Antibody edits against a DUF2470 domain

A tyrosine at the end of a strand marks this site, just ahead of a loop bearing phenylalanine, aspartate and histidine. Helices and other loops complete the surface. The target is a DUF2470 domain-containing protein from Prochlorococcus, possibly just one domain of it, and the binder is an antibody Fv.

Target sequence: MNNDHKDTLKSFASFYGDLSNPINVKMISITPKLMKLEVDGENLDIYFDHTLIDSKDAHKTLVDMANSLSSSN

Starting design: VH: EVQLQQSGPDLVKPGASVKISCKTSGYTSNYGAMHWVKQSHGKSLEWIGGISFLSGRISYNQKFKDKATMTVDKSSSTGYMELRSLTSEDSAVYYCTRPPERSTPPNIAAYWGQGTLVTVSS VL: DIQMTQTTSSLSASLGDRVTITCSASQGIDNELNWYQQKPDGTVKLLIYYASNLQSGVPSRFSGSGSGTDYSLTISNLEPEDIATYYCQQSYTDLWTFGGGTKLEIK

Predicted starting complex, target first:
């Protein structure tokens, strides 16, 4: 995630985290309830709309979240 | 401001079905969840289930999985709940709710519809 | 399932009083406890989320506290519009459960 989709992480921080200009965004961890990002030295928690049940669910959920950003634009 | 407007009220016969609508206005994104809550007269609030506008993913309270069907229409920001095979036990007020729009836990009922009274009578 | 218990089903108080309503969970819920107000006309509003966070637009006389299994809602200066039934709800799991409610009446 950090290496493949850095622009996606910025978009997640901006849209789901309500940050106006995220510059350095890293994924710190993912749990069943949330993903934790580090945004310009500060922690940001982004909650999923459900509790993740496995890695397949995690992947699908992240893809759905990214696709929602395209629709919102 | 976010507002949830529900259809109804509904007076229905036993064995019939009813479909309640809940239209959201003031919500700035086309994702998030809608949840449904039942309140029988003089009783507490009881969660029925939730549906994601994002993915269509549905979760049900097991008590209601054979009673209720939830759907959404993203283009109109409207959710629906259909109750089938109605009995007097289904007479209640039904609420729709939605969480805050951004970066908040999904299980907080921040916005509530006005409620829909369903009366099942012979 | 996580059981939510409000042992006081009805409570009477005078205008201006400080009122405390309690809620217990059958297991720890990590402060994922929300409070709702239901007016006599059926209108429901979120008051407090995550045990202690005041929802936007809610008067500051409302406050929440607690941890683990035990939580409370406090109204510091009771007003006539506070006549309502108050429900707690755990959001720790995706299976929502509510307390039985505490009906607040003014003497």
């Amino acid at each position: 995630m950090n290496n493949d989709h850095k622009d996606t992480l910025k978009s997640f921080a901006s849209f789901y985290g309500d940050l106006s200009n995220p510059i350095n965004v890293k994924m710190i961890s993912i749990t069943p309830k949330l993903m934790k990002l580090e945004v310009d030295g500060e922690n940001l928690d982004i909650y999923f709309d459900h509790t993740l049940i496995d890695s397949k669910d995690a992947h699908k959920t992240l893809v759905d979240m990214a696709n929602s950003l395209s629709s919102s634009n | 401001e976010v507002q949830l407007q529900q259809s109804g009220p509904d007076l229905v016969k036993p064995g019939a079905s009813v479909k309640i609508s809940c239209k959201t206005s003031g919500y700035t994104s086309n994702y998030g969840a809608m949840h449904w809550v039942k309140q029988s007269h003089g009783k507490s609030l009881e969660w029925i289930g939730g549906i994601s506008f994002l993915s269509g993913r549905i979760s049900y309270n097991q008590k209601f999985k054979d009673k209720a069907t939830m759907t959404v229409d993203k283009s109109s920001s409207t959710g629906y709940m259909e109750l089938r095979s109605l009995t007097s036990e289904d007479s209640a007020v039904y609420y729709c709710t939605r969480p805050p729009e951004r970066s908040t836990p999904p299980n907080i009922a921040a916005y509530w519809g006005q409620g829909t009274l369903v009366t099942v009578s012979s | 399932d996580i059981q939510m218990t409000q042992t006081t089903s009805s409570l009477s108080a005078s205008l201006g009083d400080r009122v405390t309503i309690t809620c217990s969970a059958s297991q720890g819920i990590d402060n994922e406890l929300n409070w709702y107000q239901q007016k006599p006309d059926g209108t429901v509003k979120l008051l407090i989320y995550y045990a202690s966070n005041l929802q936007s637009g809610v008067p500051s006389r409302f406050s929440g506290s607690g941890s683990g299994t035990d939580y409370s809602l406090t109204i510091s200066n009771l007003e006539p519009e506070d006549i309502a039934t108050y429900y707690c709800q755990q959001s720790y799991t995706d299976l929502w459960t509510f307390g039985g409610g505490t009906k607040l009446e003014i003497k």

Every structure and every change in binding described here is computed, and none has been measured. Binder residues are labelled heavy or light and numbered sequentially along each chain, without an antibody numbering scheme. Each candidate is made from the running best and compared with it.

1. What do heavy Y31->W, L54->S and S55->D do together with light Y92->A? Prediction: the candidate scores below the starting design, which remains the running best. Originally, heavy Y31 rests against target Y16, heavy L54 lies against target D64 and S68, and heavy S55 grazes target K60 and D64. The backbone of light Y92 hydrogen-bonds to target K33. The edited antibody cannot be placed reliably, so its contacts are unknown and no single edit can be blamed.

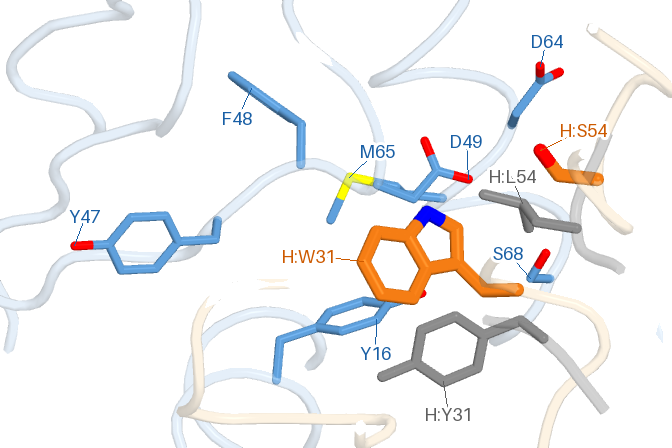
Heavy Y31->W and L54->S are shown near target Y16, D64 and S68, with old side chains gray, new ones orange and target residues blue. Each close-up shows one of several predicted models, with close polar atoms joined by dashes; the description keeps to bonds found in a majority of the models.

2. What follows from reversing a charge in CDR-L1 with light E32->K? Prediction: the edit diminishes binding and is dropped. Light E32 forms a salt bridge with target K33, whereas the lysine version has no dependable pose. In this background, replacing an attraction with two neighbouring positive charges is a plausible cause.

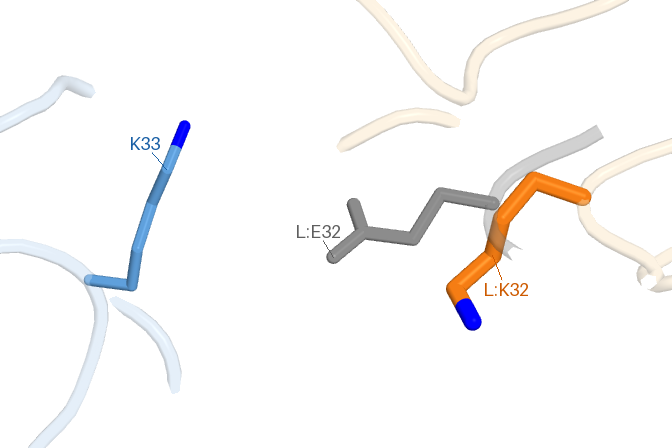
Light E32->K is shown with target K33.

3. How does the combination of heavy S29->D, S52->T, R57->P and T104->I fare? Prediction: it scores level with the running best and is not kept. Heavy 29 goes from resting on target F15 to skimming F15 and Y16. Heavy 52 trades a hydrogen bond to target D49 for packing against D49 and H50. Heavy 57 still meets target H50, and heavy 104 still only brushes target Y47. Hydrogen bonds from light Y92 to target K33 and from light D94 to the target T51 backbone disappear. The contacts do not explain why these losses cost nothing overall.

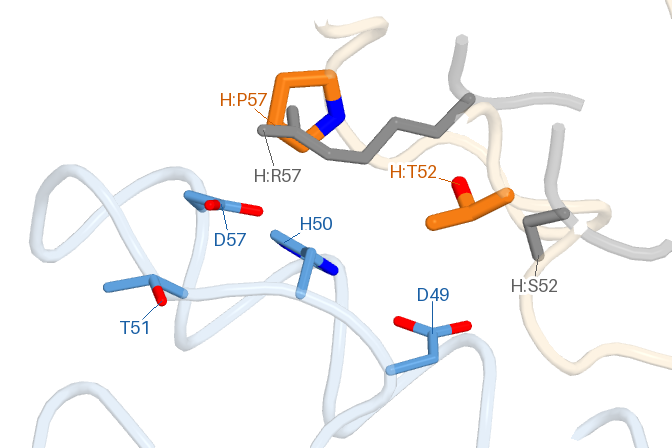
Heavy S52->T and R57->P are shown with target D49, H50, T51 and D57.

4. What happens with heavy P105->L in CDR-H3? Prediction: binding gets a large boost, and this candidate becomes the running best. Both proline and leucine sit against target Y47, and heavy N107 now reaches target D49. Proline restricts the backbone, so removing it may let the loop settle more comfortably along the target. Leucine also offers a nonpolar surface suited to a tyrosine ring.

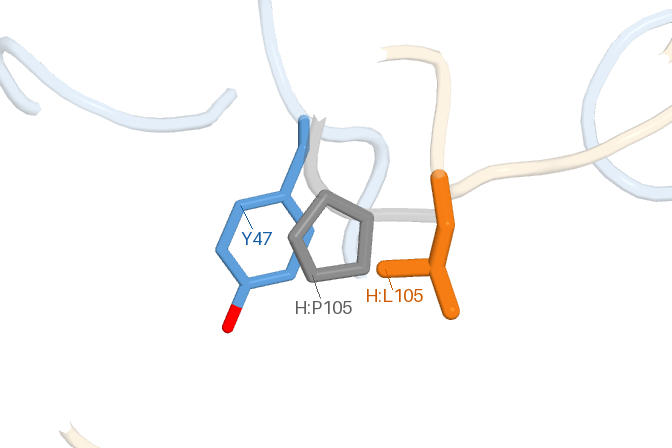
Heavy P105->L is shown with target Y47.

5. And the neighbouring proline, with heavy P106->V? Prediction: the candidate scores far below the running best, so the proline stays. Heavy P106 nestles against target Y47, F48 and D49, but with valine the antibody's position becomes uncertain. The ring probably supplies both a close fit and a backbone shape that valine cannot reproduce. Adjacent prolines need not have the same job.

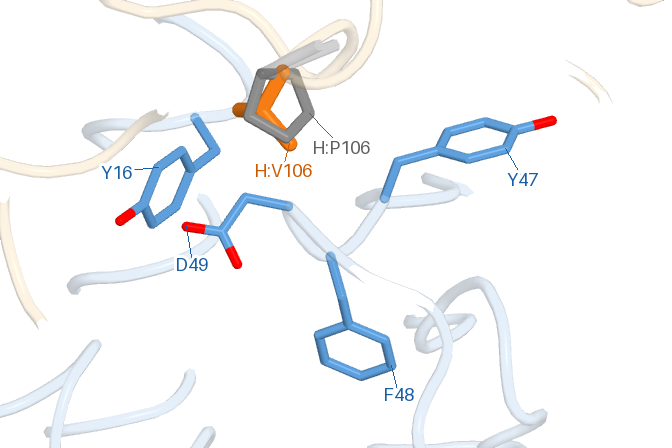
Heavy P106->V is shown with target Y16, Y47, F48 and D49.

6. What is the effect of heavy S55->K in CDR-H2? Prediction: it diminishes binding, and serine is retained. The serine makes only glancing contact with target K60 and D64, while lysine lies against D64 without forming a salt bridge. Closer contact does not account for the decline, though nearby target K60 may make a positive charge less welcome.

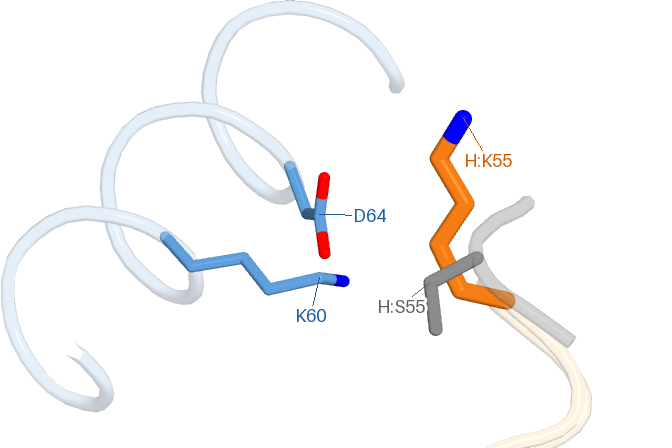
Heavy S55->K is shown with target K60 and D64.

7. What comes of combining heavy S103->M, L105->K and N107->Q with light E32->K? Prediction: the set boosts binding, and all four edits enter the running best. Heavy S103 has a backbone-to-backbone hydrogen bond with target Y16. Heavy M103 makes that kind of bond with target Y47 instead, and lays its side chain against Y16 and F48. A flexible, nonpolar methionine plausibly suits these aromatic rings.

Other contacts loosen. Heavy K105 only skims target Y47, and heavy Q107 gives up asparagine's hydrogen bond to the target F48 backbone and its packing against D49. Light K32 touches target K33 without the former salt bridge. Elsewhere, heavy L54 gains target Y16, heavy S55 gains target D64, and light D94 loses a hydrogen bond to target T51. The credit belongs to the group, which includes an edit that scored lower alone in candidate 2.

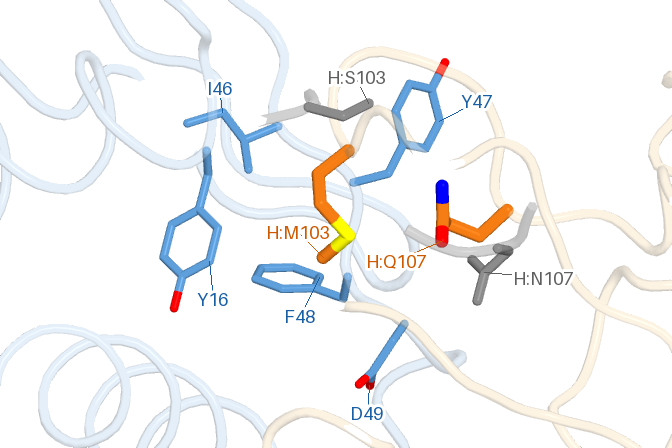
Heavy S103->M and N107->Q are shown with target Y16, I46, Y47, F48 and D49.

8. What does light S91->D do in CDR-L3? Prediction: this candidate scores above the running best and replaces it. The aspartate keeps serine's backbone hydrogen bond to target K33, adds another to target T51, and forms a salt bridge with K33. Light D94 also settles against T51. The likely benefit is that target K33 regains an acidic partner, which it lost when light 32 became lysine.

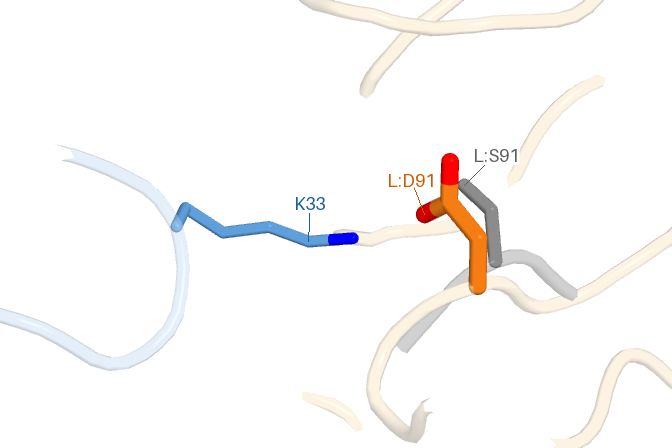
Light S91->D is shown with target K33.

9. How does an aromatic ring compare with methionine, in heavy M103->Y? Prediction: binding is essentially unchanged, and methionine stays. Tyrosine preserves the backbone bond to target Y47 and the packing against Y16, but lacks methionine's contacts with target F48 and D49. Heavy Y31 also loses target Y16. The shared backbone bond and Y16 contact may be what matters most here.

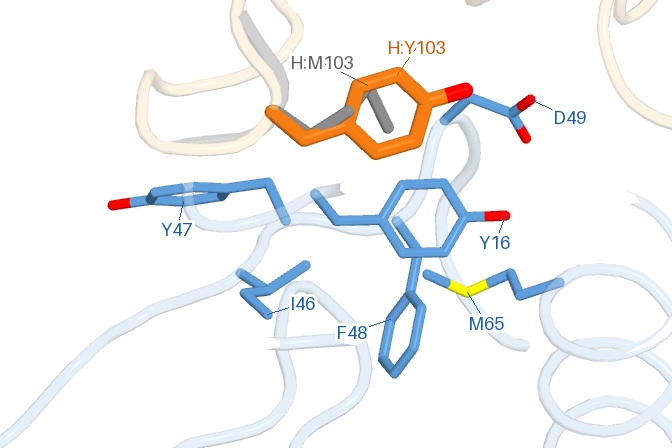
Heavy M103->Y is shown with target Y16, I46, Y47, F48, D49 and M65.

10. What about heavy R57->Y in CDR-H2? Prediction: the candidate ties with the running best, which stands. Arginine leans on target H50, hydrogen-bonds to it and forms a salt bridge with target D57. Tyrosine keeps only the packing. Light D94 loses its packing against target T51, while new hydrogen bonds link the heavy L54 backbone to target S68 and heavy S55 to target D49. These changes may offset one another. Arginine, tyrosine and the earlier proline all touch H50.

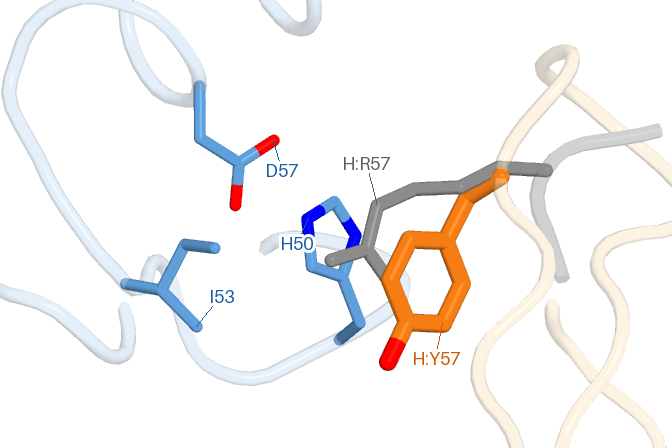
Heavy R57->Y is shown with target H50, I53 and D57.

11. What results from heavy G32->K in CDR-H1? Prediction: binding is diminished, so glycine remains. Both residues merely brush target D49, and lysine makes no salt bridge with it. Meanwhile, heavy M103 loses target F48 and D49. Those contacts also vanish without penalty in candidate 9, so they are an incomplete explanation. The long side chain may crowd the neighbouring loops.

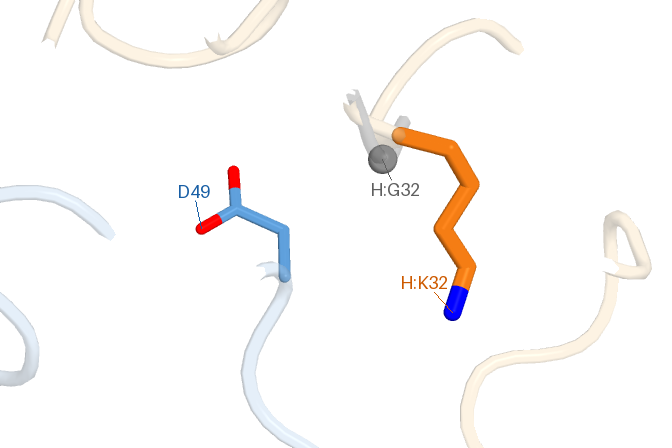
Heavy G32->K is shown with target D49.

12. What does shortening a CDR-H3 side chain with heavy R102->S do? Prediction: it leaves binding about where it was, and the edit is not adopted. Arginine forms a salt bridge with target D18, whereas serine has no lasting contact with the target. The bridge apparently adds little, perhaps because water serves both charges nearly as well.

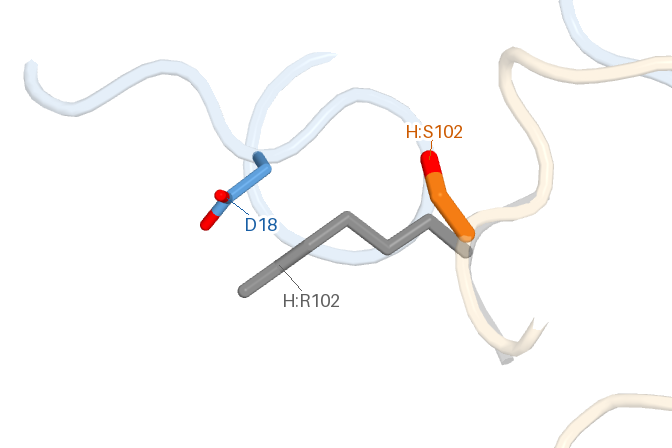
Heavy R102->S is shown with target D18.

13. How does removing a CDR-L3 charge with light D94->N turn out? Prediction: the candidate scores on a par with the running best, so aspartate is kept. Light D94 hydrogen-bonds to the target T51 backbone and lies against T51 and I53. Asparagine retains only the packing with T51. Hydrogen bonds from heavy R57 to target H50 and from the light D91 backbone to target T51 also go. These polar contacts seem individually modest in value.

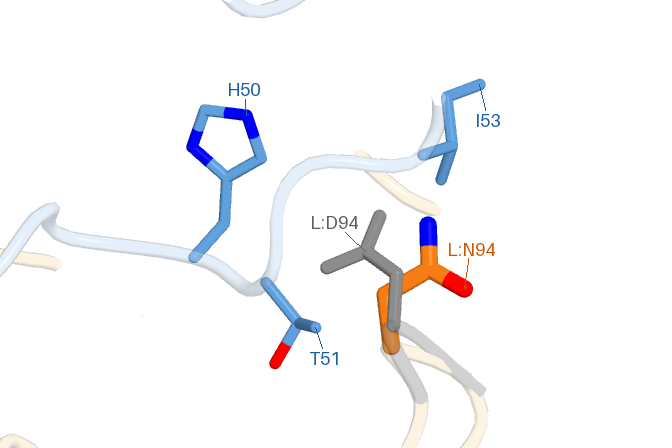
Light D94->N is shown with target H50, T51 and I53.

14. What changes with heavy Y31->F in CDR-H1? Prediction: binding holds steady, and tyrosine stays. Phenylalanine keeps the contact with target Y16 and adds target F15. The ring probably does the work here, with little need for the hydroxyl.

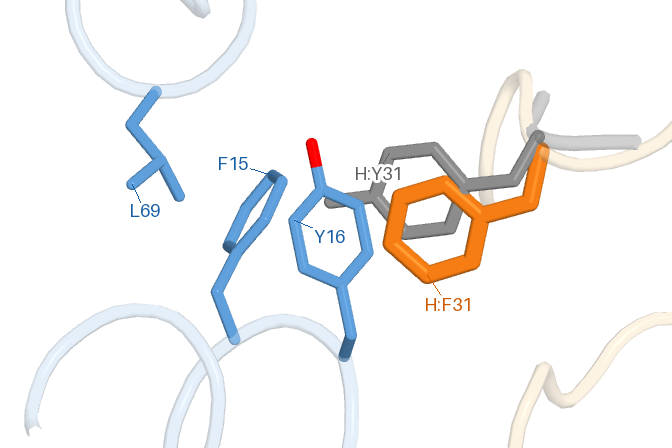
Heavy Y31->F is shown with target F15, Y16 and L69.

15. What is the joint effect of heavy F53->I, L54->V and K105->P with light K32->E? Prediction: the candidate falls far below the running best and is discarded. The antibody shifts on the target. Heavy V54 keeps target D64 but loses leucine's reach to Y16 and S68. Heavy 53 has no persistent contact either way, heavy 105 still grazes target Y47, and light E32 only skims target K33.

Heavy T28 and S29 gain target F15, and heavy Y31 hydrogen-bonds to the target D49 backbone. However, heavy S55 loses target D64, and heavy M103 loses target F48 and D49. A penalty for restoring proline would agree with candidate 4, but no edit is isolated here.

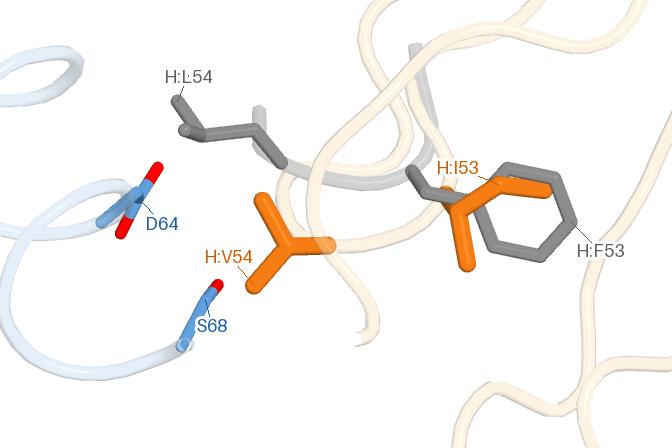
Heavy L54->V and F53->I are shown with target D64 and S68, with the old binder laid onto the new pose.

The overall best is candidate 8, carrying heavy S103->M, P105->K (by way of leucine) and N107->Q, plus light E32->K and S91->D. It is predicted to bind far better than the starting design, and its modelled interface is confident.

Final design: VH: EVQLQQSGPDLVKPGASVKISCKTSGYTSNYGAMHWVKQSHGKSLEWIGGISFLSGRISYNQKFKDKATMTVDKSSSTGYMELRSLTSEDSAVYYCTRPPERMTKPQIAAYWGQGTLVTVSS VL: DIQMTQTTSSLSASLGDRVTITCSASQGIDNKLNWYQQKPDGTVKLLIYYASNLQSGVPSRFSGSGSGTDYSLTISNLEPEDIATYYCQQDYTDLWTFGGGTKLEIK

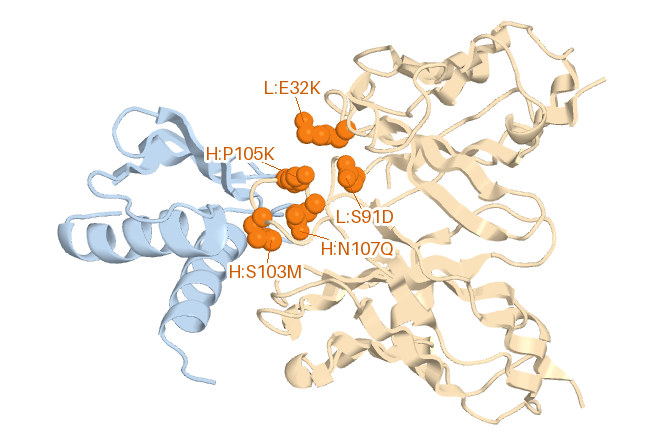
The whole final complex is shown with the target pale blue, the binder pale orange and side chains that differ from the start as orange spheres.

What does this target want? The predictions favor a CDR-H3 fitted against target Y16, Y47, F48 and D49. That means proline at heavy 106 and a large side chain, methionine or tyrosine, at heavy 103, whose backbone bonds to target Y47. At heavy 105 they favor leucine over proline, and lysine works within the final combination. Target K33 is best given an acidic partner, supplied in the final design by light D91.

Around this core, an aromatic ring at heavy 31 and leucine at heavy 54 meet target Y16, although the leucine is never edited alone. Heavy 57, heavy 102 and light 94 tolerate the replacements tried, despite losing salt bridges or hydrogen bonds. The predictions argue against valine at heavy 106, lysine at heavy 32 or 55, and lysine at light 32 as a lone edit to the starting design.